Researcher: The target is a GNAT family N-acetyltransferase: MRIERPASVRQIVAAAGLFDAPPRREWAQEFLSAQGHHLFFAYEEEAGPEPVGFISGVETVHPDKGREMFLYELGVAGPYRRRGVARALIRALAGLAREHGCYGMWVGVDPENEPALAAYRSAGGVVDGPCTVVDWDLSDDTDDTDDAPAADPADGTR

The starting design is an 85-residue minibinder: SNMTEEEKELLAMKIVTEVYHMLKAGKSFDEIMAYISEQMSFEDAEALQIVVEDAEKLFNFTFTDEQREVLKQVVEKLKEKLAAN

Backbone model:
């Protein structure tokens, strides 16, 4: 098994089968150009030239805590699961985080996702949860209807 | 010629990944060339260039001497087709 960072947009686009959606050239280029954005591909000899897994992460700098790695996404192709691919990818990103002076690395994961939790634990991750996810929809399709919110004292925080 | 650059890159990876497995399975030069000709037009010089480049990277993989010779023949033939454009 071999872990490598992609050198080009072409390598990312060609790996479309690993991502949830096809990578776009413009976004892949922005990713490769952005400081603190990292991507690793995993390769197995028996799979040939196509990567069998990937991990991505983003460095964040906090003015009161320092530098931290956010593990954004981890994926392994179905036939290659349970072969240590995810653990090797996590270790590669954690190694980069240490090299860059990050004090830690974290990931959000659905508590019911036992395969992901097992992979993170196998790479030395310690579960420290749960937490609530709060989302804002900021898409261009955000509706500007005059929906009245429930009678909520909007400034009830004091 | 009607494919985007992204579509050509995806097609090339698909083709070359299958060629890898055909080589490992001991398929002949003729069987491999028949597969490639079913997947793409050799008149699309841009797509063919990408396939040639990706196929050349297969030399970095582990093969028997017989399989490497078949790979060499495939790459040489694809380069001939490319040069004919």
């Amino acid at each position: 098994m071999r872990i490598e960072r992609p050198a080009s947009v072409r390598q990312i686009v060609a790996a479309a089968g690993l991502f949830d959606a096809p990578p776009r050239r413009e976004w892949a280029q922005e990713f490769l150009s952005a400081q603190g954005h990292h991507l690793f591909f995993a390769y197995e000899e028996e799979a040939g030239p196509e990567p069998v897994g990937f991990i991505s992460g983003v460095e964040t700098v906090h003015p009161d805590k320092g530098r931290e790695m956010f593990l954004y996404e981890l994926g392994v192709a179905g036939p290659y699961r349970r072969r240590g691919v995810a653990r090797a990818l996590i270790r590669a990103l954690a190694g980069l985080a240490r090299e860059h002076g990050c004090y830690g690395m974290w990931v959000g994961v659905d508590p019911e996702n036992e395969p992901a939790l097992a992979a993170y634990r196998s790479a030395g991750g310690v579960v420290d949860g749960p937490c609530t996810v709060v989302d804002w929809d900021l898409s261009d399709d955000t509706d500007d209807t005059d929906d009245a919110p429930a009678a909520d004292p909007a400034d009830g925080t004091r | 010629s009607n494919m985007t650059e992204e579509e050509k890159e995806l097609l090339a990876m698909k083709i070359v990944t299958e060629v890898y497995h055909m080589l490992k399975a001991g398929k002949s030069f003729d069987e491999i060339m028949a597969y490639i000709s079913e997947q793409m037009s050799f008149e699309d010089a841009e797509a063919l260039q990408i396939v040639v480049e990706d196929a050349e990277k297969l030399f970095n993989f582990t093969f028997t001497d017989e399989q490497r010779e078949v790979l060499k023949q495939v790459v040489e033939k694809l380069k001939e087709k490319l040069a004919a454009n």

How does it sit?

Modeller: All structures and binding outcomes here are computed predictions, not measurements. The binder's first helix runs from the target's Arg25, past Val13 and Ala14, to the stretch from Glu45 to Glu50. Its third helix faces target Arg10 and, with the following loop, also reaches target Pro49. Each candidate is made from and compared with the parent, the best design so far.

Researcher: Binder Tyr20 lies against target Gly48 and Pro49 and hydrogen-bonds to the Glu45 backbone. Is Y20R affinity-enhancing, affinity-reducing or neutral?

Modeller: Affinity-reducing, by prediction. No reliable pose emerges. Arginine probably cannot reproduce the ring's flat fit against that loop.

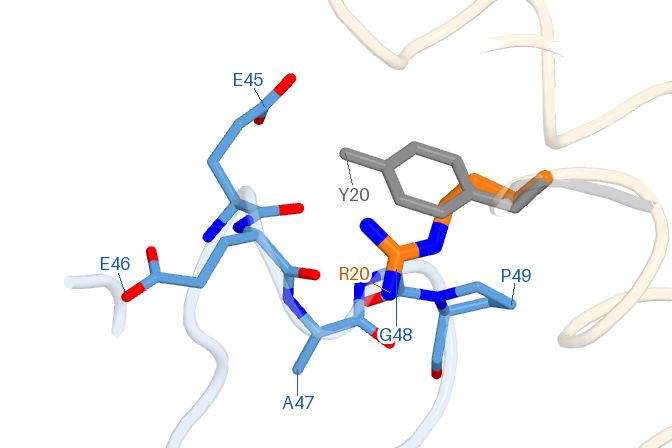
Y20R overlaid on the parent's pose near target Glu45 to Pro49, with the old side chain gray, the new one orange and target residues blue. The close-ups each come from a single predicted structure, whose polar contacts are dashed; a bond that most other predictions lack is treated as absent in the text.

Researcher: Binder Glu5 forms a salt bridge with target Arg25, and Thr17 touches target Pro49 and Glu50. Is E5D/T17H likely to harm binding?

Modeller: Yes, it is predicted to be harmful, and the binder's placement is uncertain. Aspartate may fall short of the arginine, or histidine may crowd the loop; the effects cannot be separated.

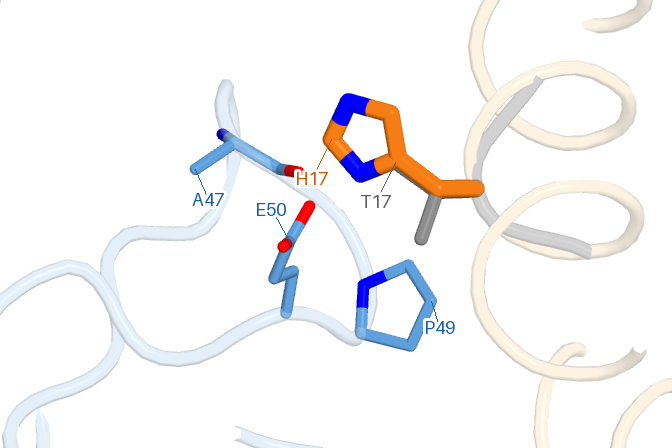
T17H overlaid on the parent's pose, with target Ala47, Pro49 and Glu50.

Researcher: What happens to binding if Y20D replaces the ring resting on target Gly48 and Pro49?

Modeller: Predicted binding decreases, with no dependable pose. Aspartate is too short to cover the same surface and may be repelled by nearby target glutamates.

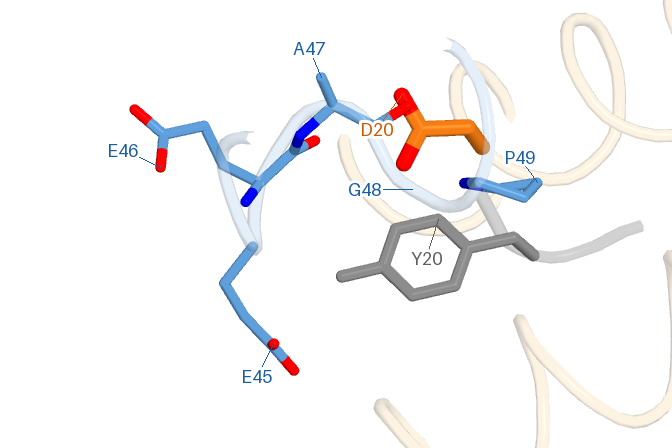
Y20D overlaid on the parent's pose, beside target Glu45 to Pro49.

Researcher: Binder Glu53 makes a salt bridge with target Arg10. Is binding worse or better with E53Y?

Modeller: Neither; the prediction is about the same, so the parent stays. The pose is too uncertain to explain why giving up that charge costs so little here.

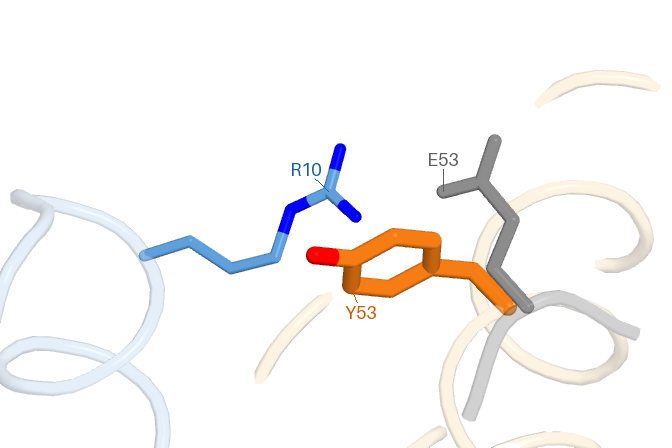
E53Y beside target Arg10.

Researcher: Binder Asp54 also pairs with target Arg10. Does D54E make this a weaker binder?

Modeller: No, it is predicted to be far stronger, and becomes the parent. Glu54 keeps the salt bridge, while binder Glu9 gains one with target Arg10 and binder Lys24 with target Glu45. Binder Thr17 loses contact with target Pro49, and Thr62 loses a hydrogen bond to target Glu45. The extra methylene may let the charges pair while the helices settle more comfortably.

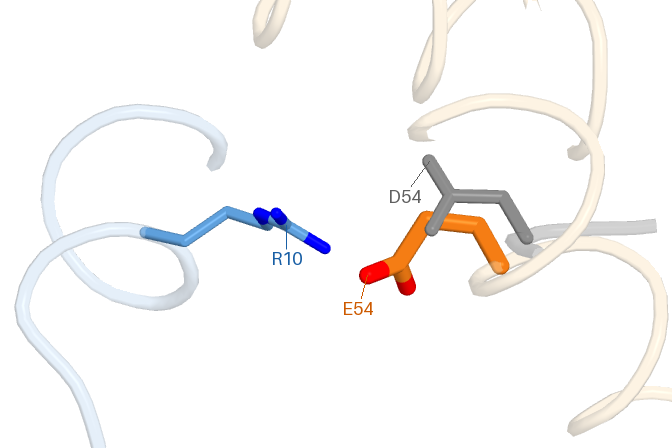
D54E beside target Arg10.

Researcher: Binder Glu9 now touches target Arg10 and Val13, with salt bridges to Arg10 and Arg25. Evaluate E9I: better binder, worse or equivalent?

Modeller: A better binder as modelled, so it is carried forward. Ile9 rests against target Arg10, Val13 and Ala14. Binder Thr17 gains a hydrogen bond to target Glu50, though binder Lys24 loses its salt bridge. Covering this small nonpolar patch seems worth more than the lost charge pairs.

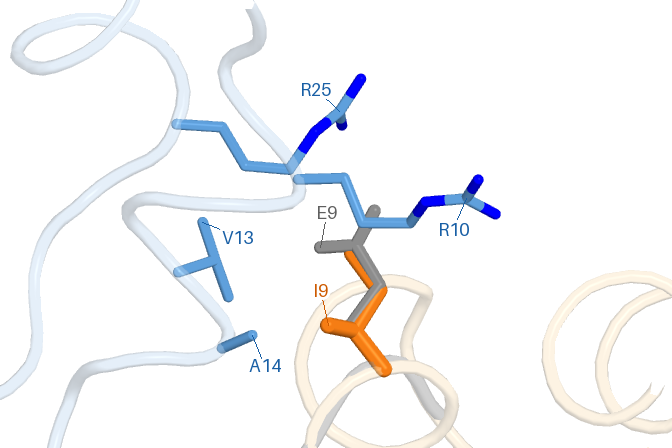
E9I among target Arg10, Val13, Ala14 and Arg25.

Researcher: Binder Ile50 leans on target Arg10, and Leu58 on target Pro49. How would you classify I50Q/L58V?

Modeller: Strongly affinity-reducing in the prediction, without a trustworthy pose. Glutamine makes one packing site polar and valine shortens the other, so either replacement could loosen the third helix's hold.

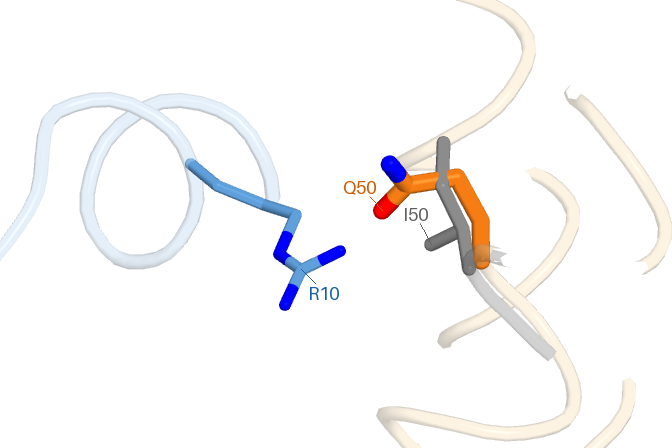
I50Q overlaid on the parent's pose, beside target Arg10.

Researcher: Binder Glu53 pairs with target Arg10, while Phe61, in the binder's loop, covers target Gly48 and Pro49. Is E53Y/F61H likely to be harmful?

Modeller: Yes, it is expected to be very harmful, and no clear pose results. The smaller, more polar histidine may cover the loop poorly. However, E53Y was neutral only in an earlier parent, so F61H cannot take sole blame.

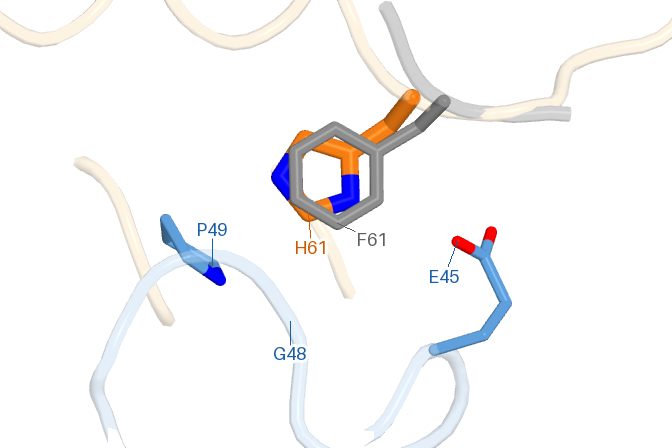
F61H near target Glu45, Gly48 and Pro49.

Researcher: Y20G removes the side chain lying along target Gly48 and Pro49. What happens to binding?

Modeller: Computed binding decreases sharply, and the binder has no settled position. Glycine offers neither ring nor hydroxyl, and its flexibility may also destabilize the first helix.

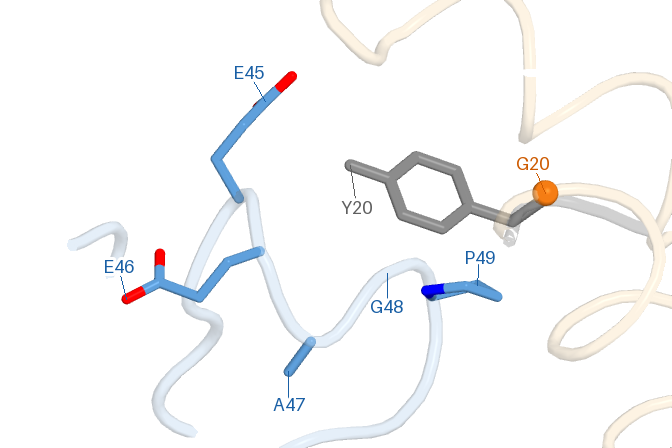
Y20G overlaid on the parent's pose, with target Glu45 to Pro49.

Researcher: Binder Phe61 sits on target Gly48 and Pro49, and the backbone of binder Thr62 hydrogen-bonds to target Glu45. Is binding worse or better with F61E/T62N?

Modeller: Far worse, by prediction, with no reliable placement. Trading a ring for a negative charge near target glutamates is a plausible cause, though asparagine might also reshape the binder's loop.

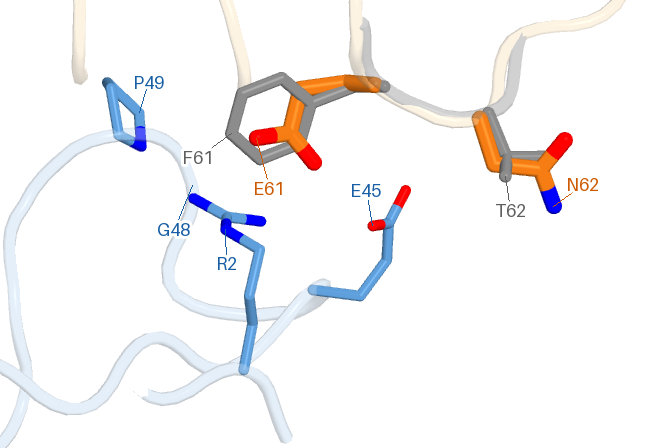
F61E/T62N overlaid on the parent's pose, with target Arg2, Glu45, Gly48 and Pro49.

Researcher: Binder Tyr20 still contacts the target's Glu45 backbone, Gly48 and Pro49. Does Y20K make a weaker binder?

Modeller: Yes, much weaker as modelled, and the pose is unresolved. A positive charge might seem suited to this acidic stretch, but lysine, like arginine, apparently cannot substitute for tyrosine's shape and hydrogen bond.

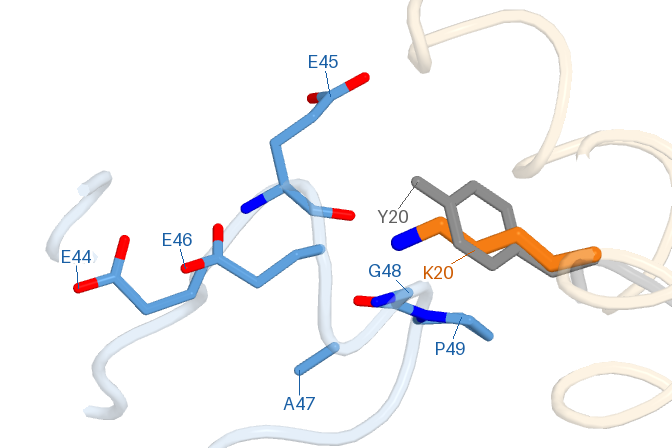
Y20K overlaid on the parent's pose, along target Glu44 to Pro49.

Researcher: Binder Ile9 nestles against target Arg10, Val13 and Ala14. Evaluate I9Y: better, worse or equivalent?

Modeller: A far worse binder is predicted. Tyr9 touches target Arg10, Gln11 and Ala14, but not Val13. Binder Glu5 loses its salt bridge to target Arg25, and binder Met13 leaves target Ala14 and Glu50. The bulky ring probably displaces the first helix.

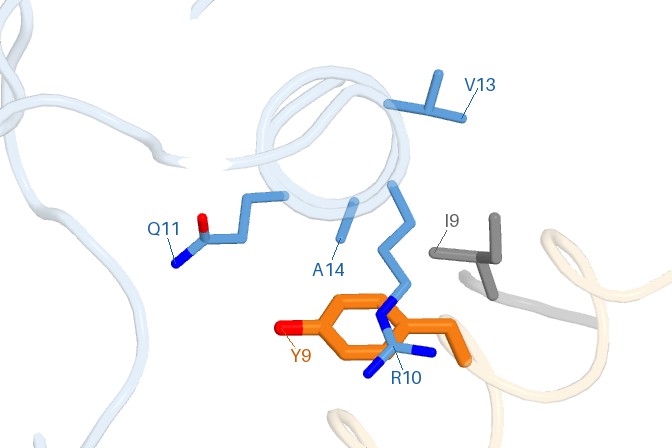
I9Y among target Arg10, Gln11, Val13 and Ala14.

Researcher: Binder Glu5 lies against target Arg25 in a salt bridge, and Leu10 touches target Ala14. Is E5Q/L10V affinity-enhancing, affinity-reducing or neutral?

Modeller: Affinity-enhancing in the prediction, making this candidate the parent. Gln5 stays against target Arg25 without the salt bridge, and Val10 only grazes target Val13 and Ala16. These contacts do not explain the gain, and neither replacement can be credited alone.

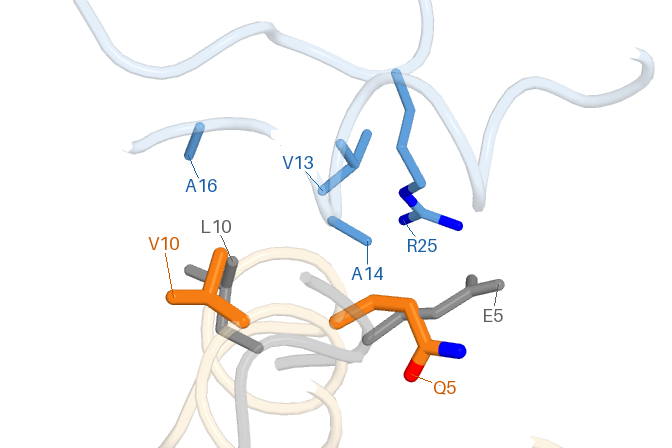
E5Q/L10V with target Val13, Ala14, Ala16 and Arg25.

Researcher: In this parent, binder Glu53 both touches target Arg10 and pairs with its charge. Is E53K likely to be harmful?

Modeller: Yes, predicted binding suffers. Lys53 still lies against the arginine, putting like charges together, although binder Lys57 is no longer close to it. Exchanging attraction for repulsion probably accounts for the decline.

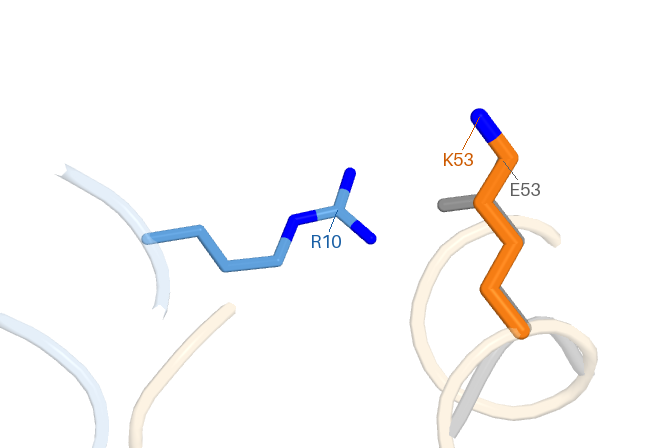
E53K beside target Arg10.

Researcher: What happens to binding if E53W replaces that same glutamate at target Arg10?

Modeller: Modelled binding decreases steeply, with no credible pose. Tryptophan cannot form the salt bridge and may be too large for the site. Since tyrosine was tolerated in the starting design, size or the changed parent may matter as well as charge.

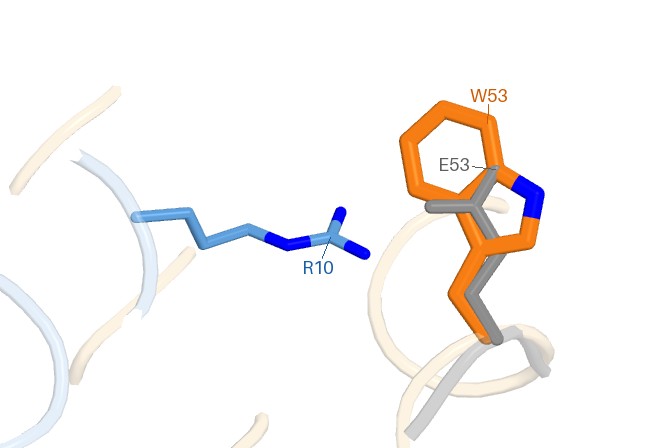
E53W overlaid on the parent's pose, beside target Arg10.

Researcher: Binder Phe61 still covers target Gly48 and Pro49. Is binding worse or better with F61N?

Modeller: Worse, by prediction. Asn61 makes no consistent contact with the target, suggesting that a small polar side chain cannot replace the ring's broad surface.

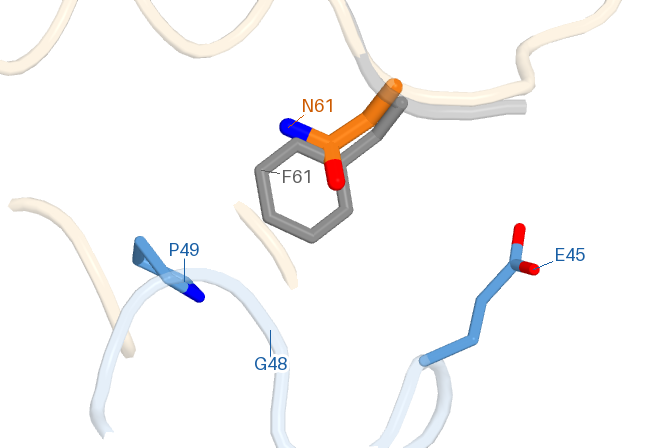
F61N near target Glu45, Gly48 and Pro49.

Researcher: Which design is best overall?

Modeller: The one carrying E5Q/E9I/L10V/D54E, which has a confidently modelled interface and is predicted to bind far better than the start: SNMTQEEKIVLAMKIVTEVYHMLKAGKSFDEIMAYISEQMSFEDAEALQIVVEEAEKLFNFTFTDEQREVLKQVVEKLKEKLAAN

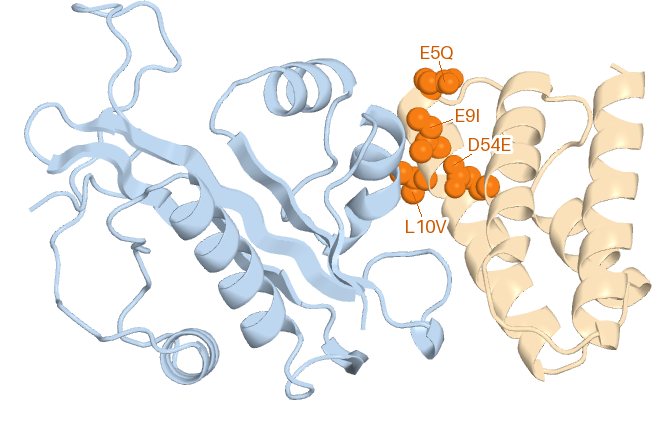
The whole final complex, with the target pale blue, the binder pale orange and side chains that differ from the start as orange spheres.

Researcher: What does this target want from a binder?

Modeller: The predictions favor acidic side chains around target Arg10, especially glutamate over aspartate at binder position 54, alongside Glu53. They also favor a compact hydrophobic residue, isoleucine, at binder position 9 against target Val13 and Ala14. Over target Gly48 and Pro49 they favor aromatic rings, the binder's Tyr20 and Phe61, with the tyrosine also hydrogen-bonding to the target's Glu45 backbone.

Binder Gln5 and Val10 are supported only as a pair, and the case for keeping Thr17, Ile50, Leu58 and Thr62 likewise rests on combined replacements. The predictions argue against a bulky ring at binder position 9, lysine or tryptophan at 53, charged residues or glycine at 20, and a small polar residue at 61.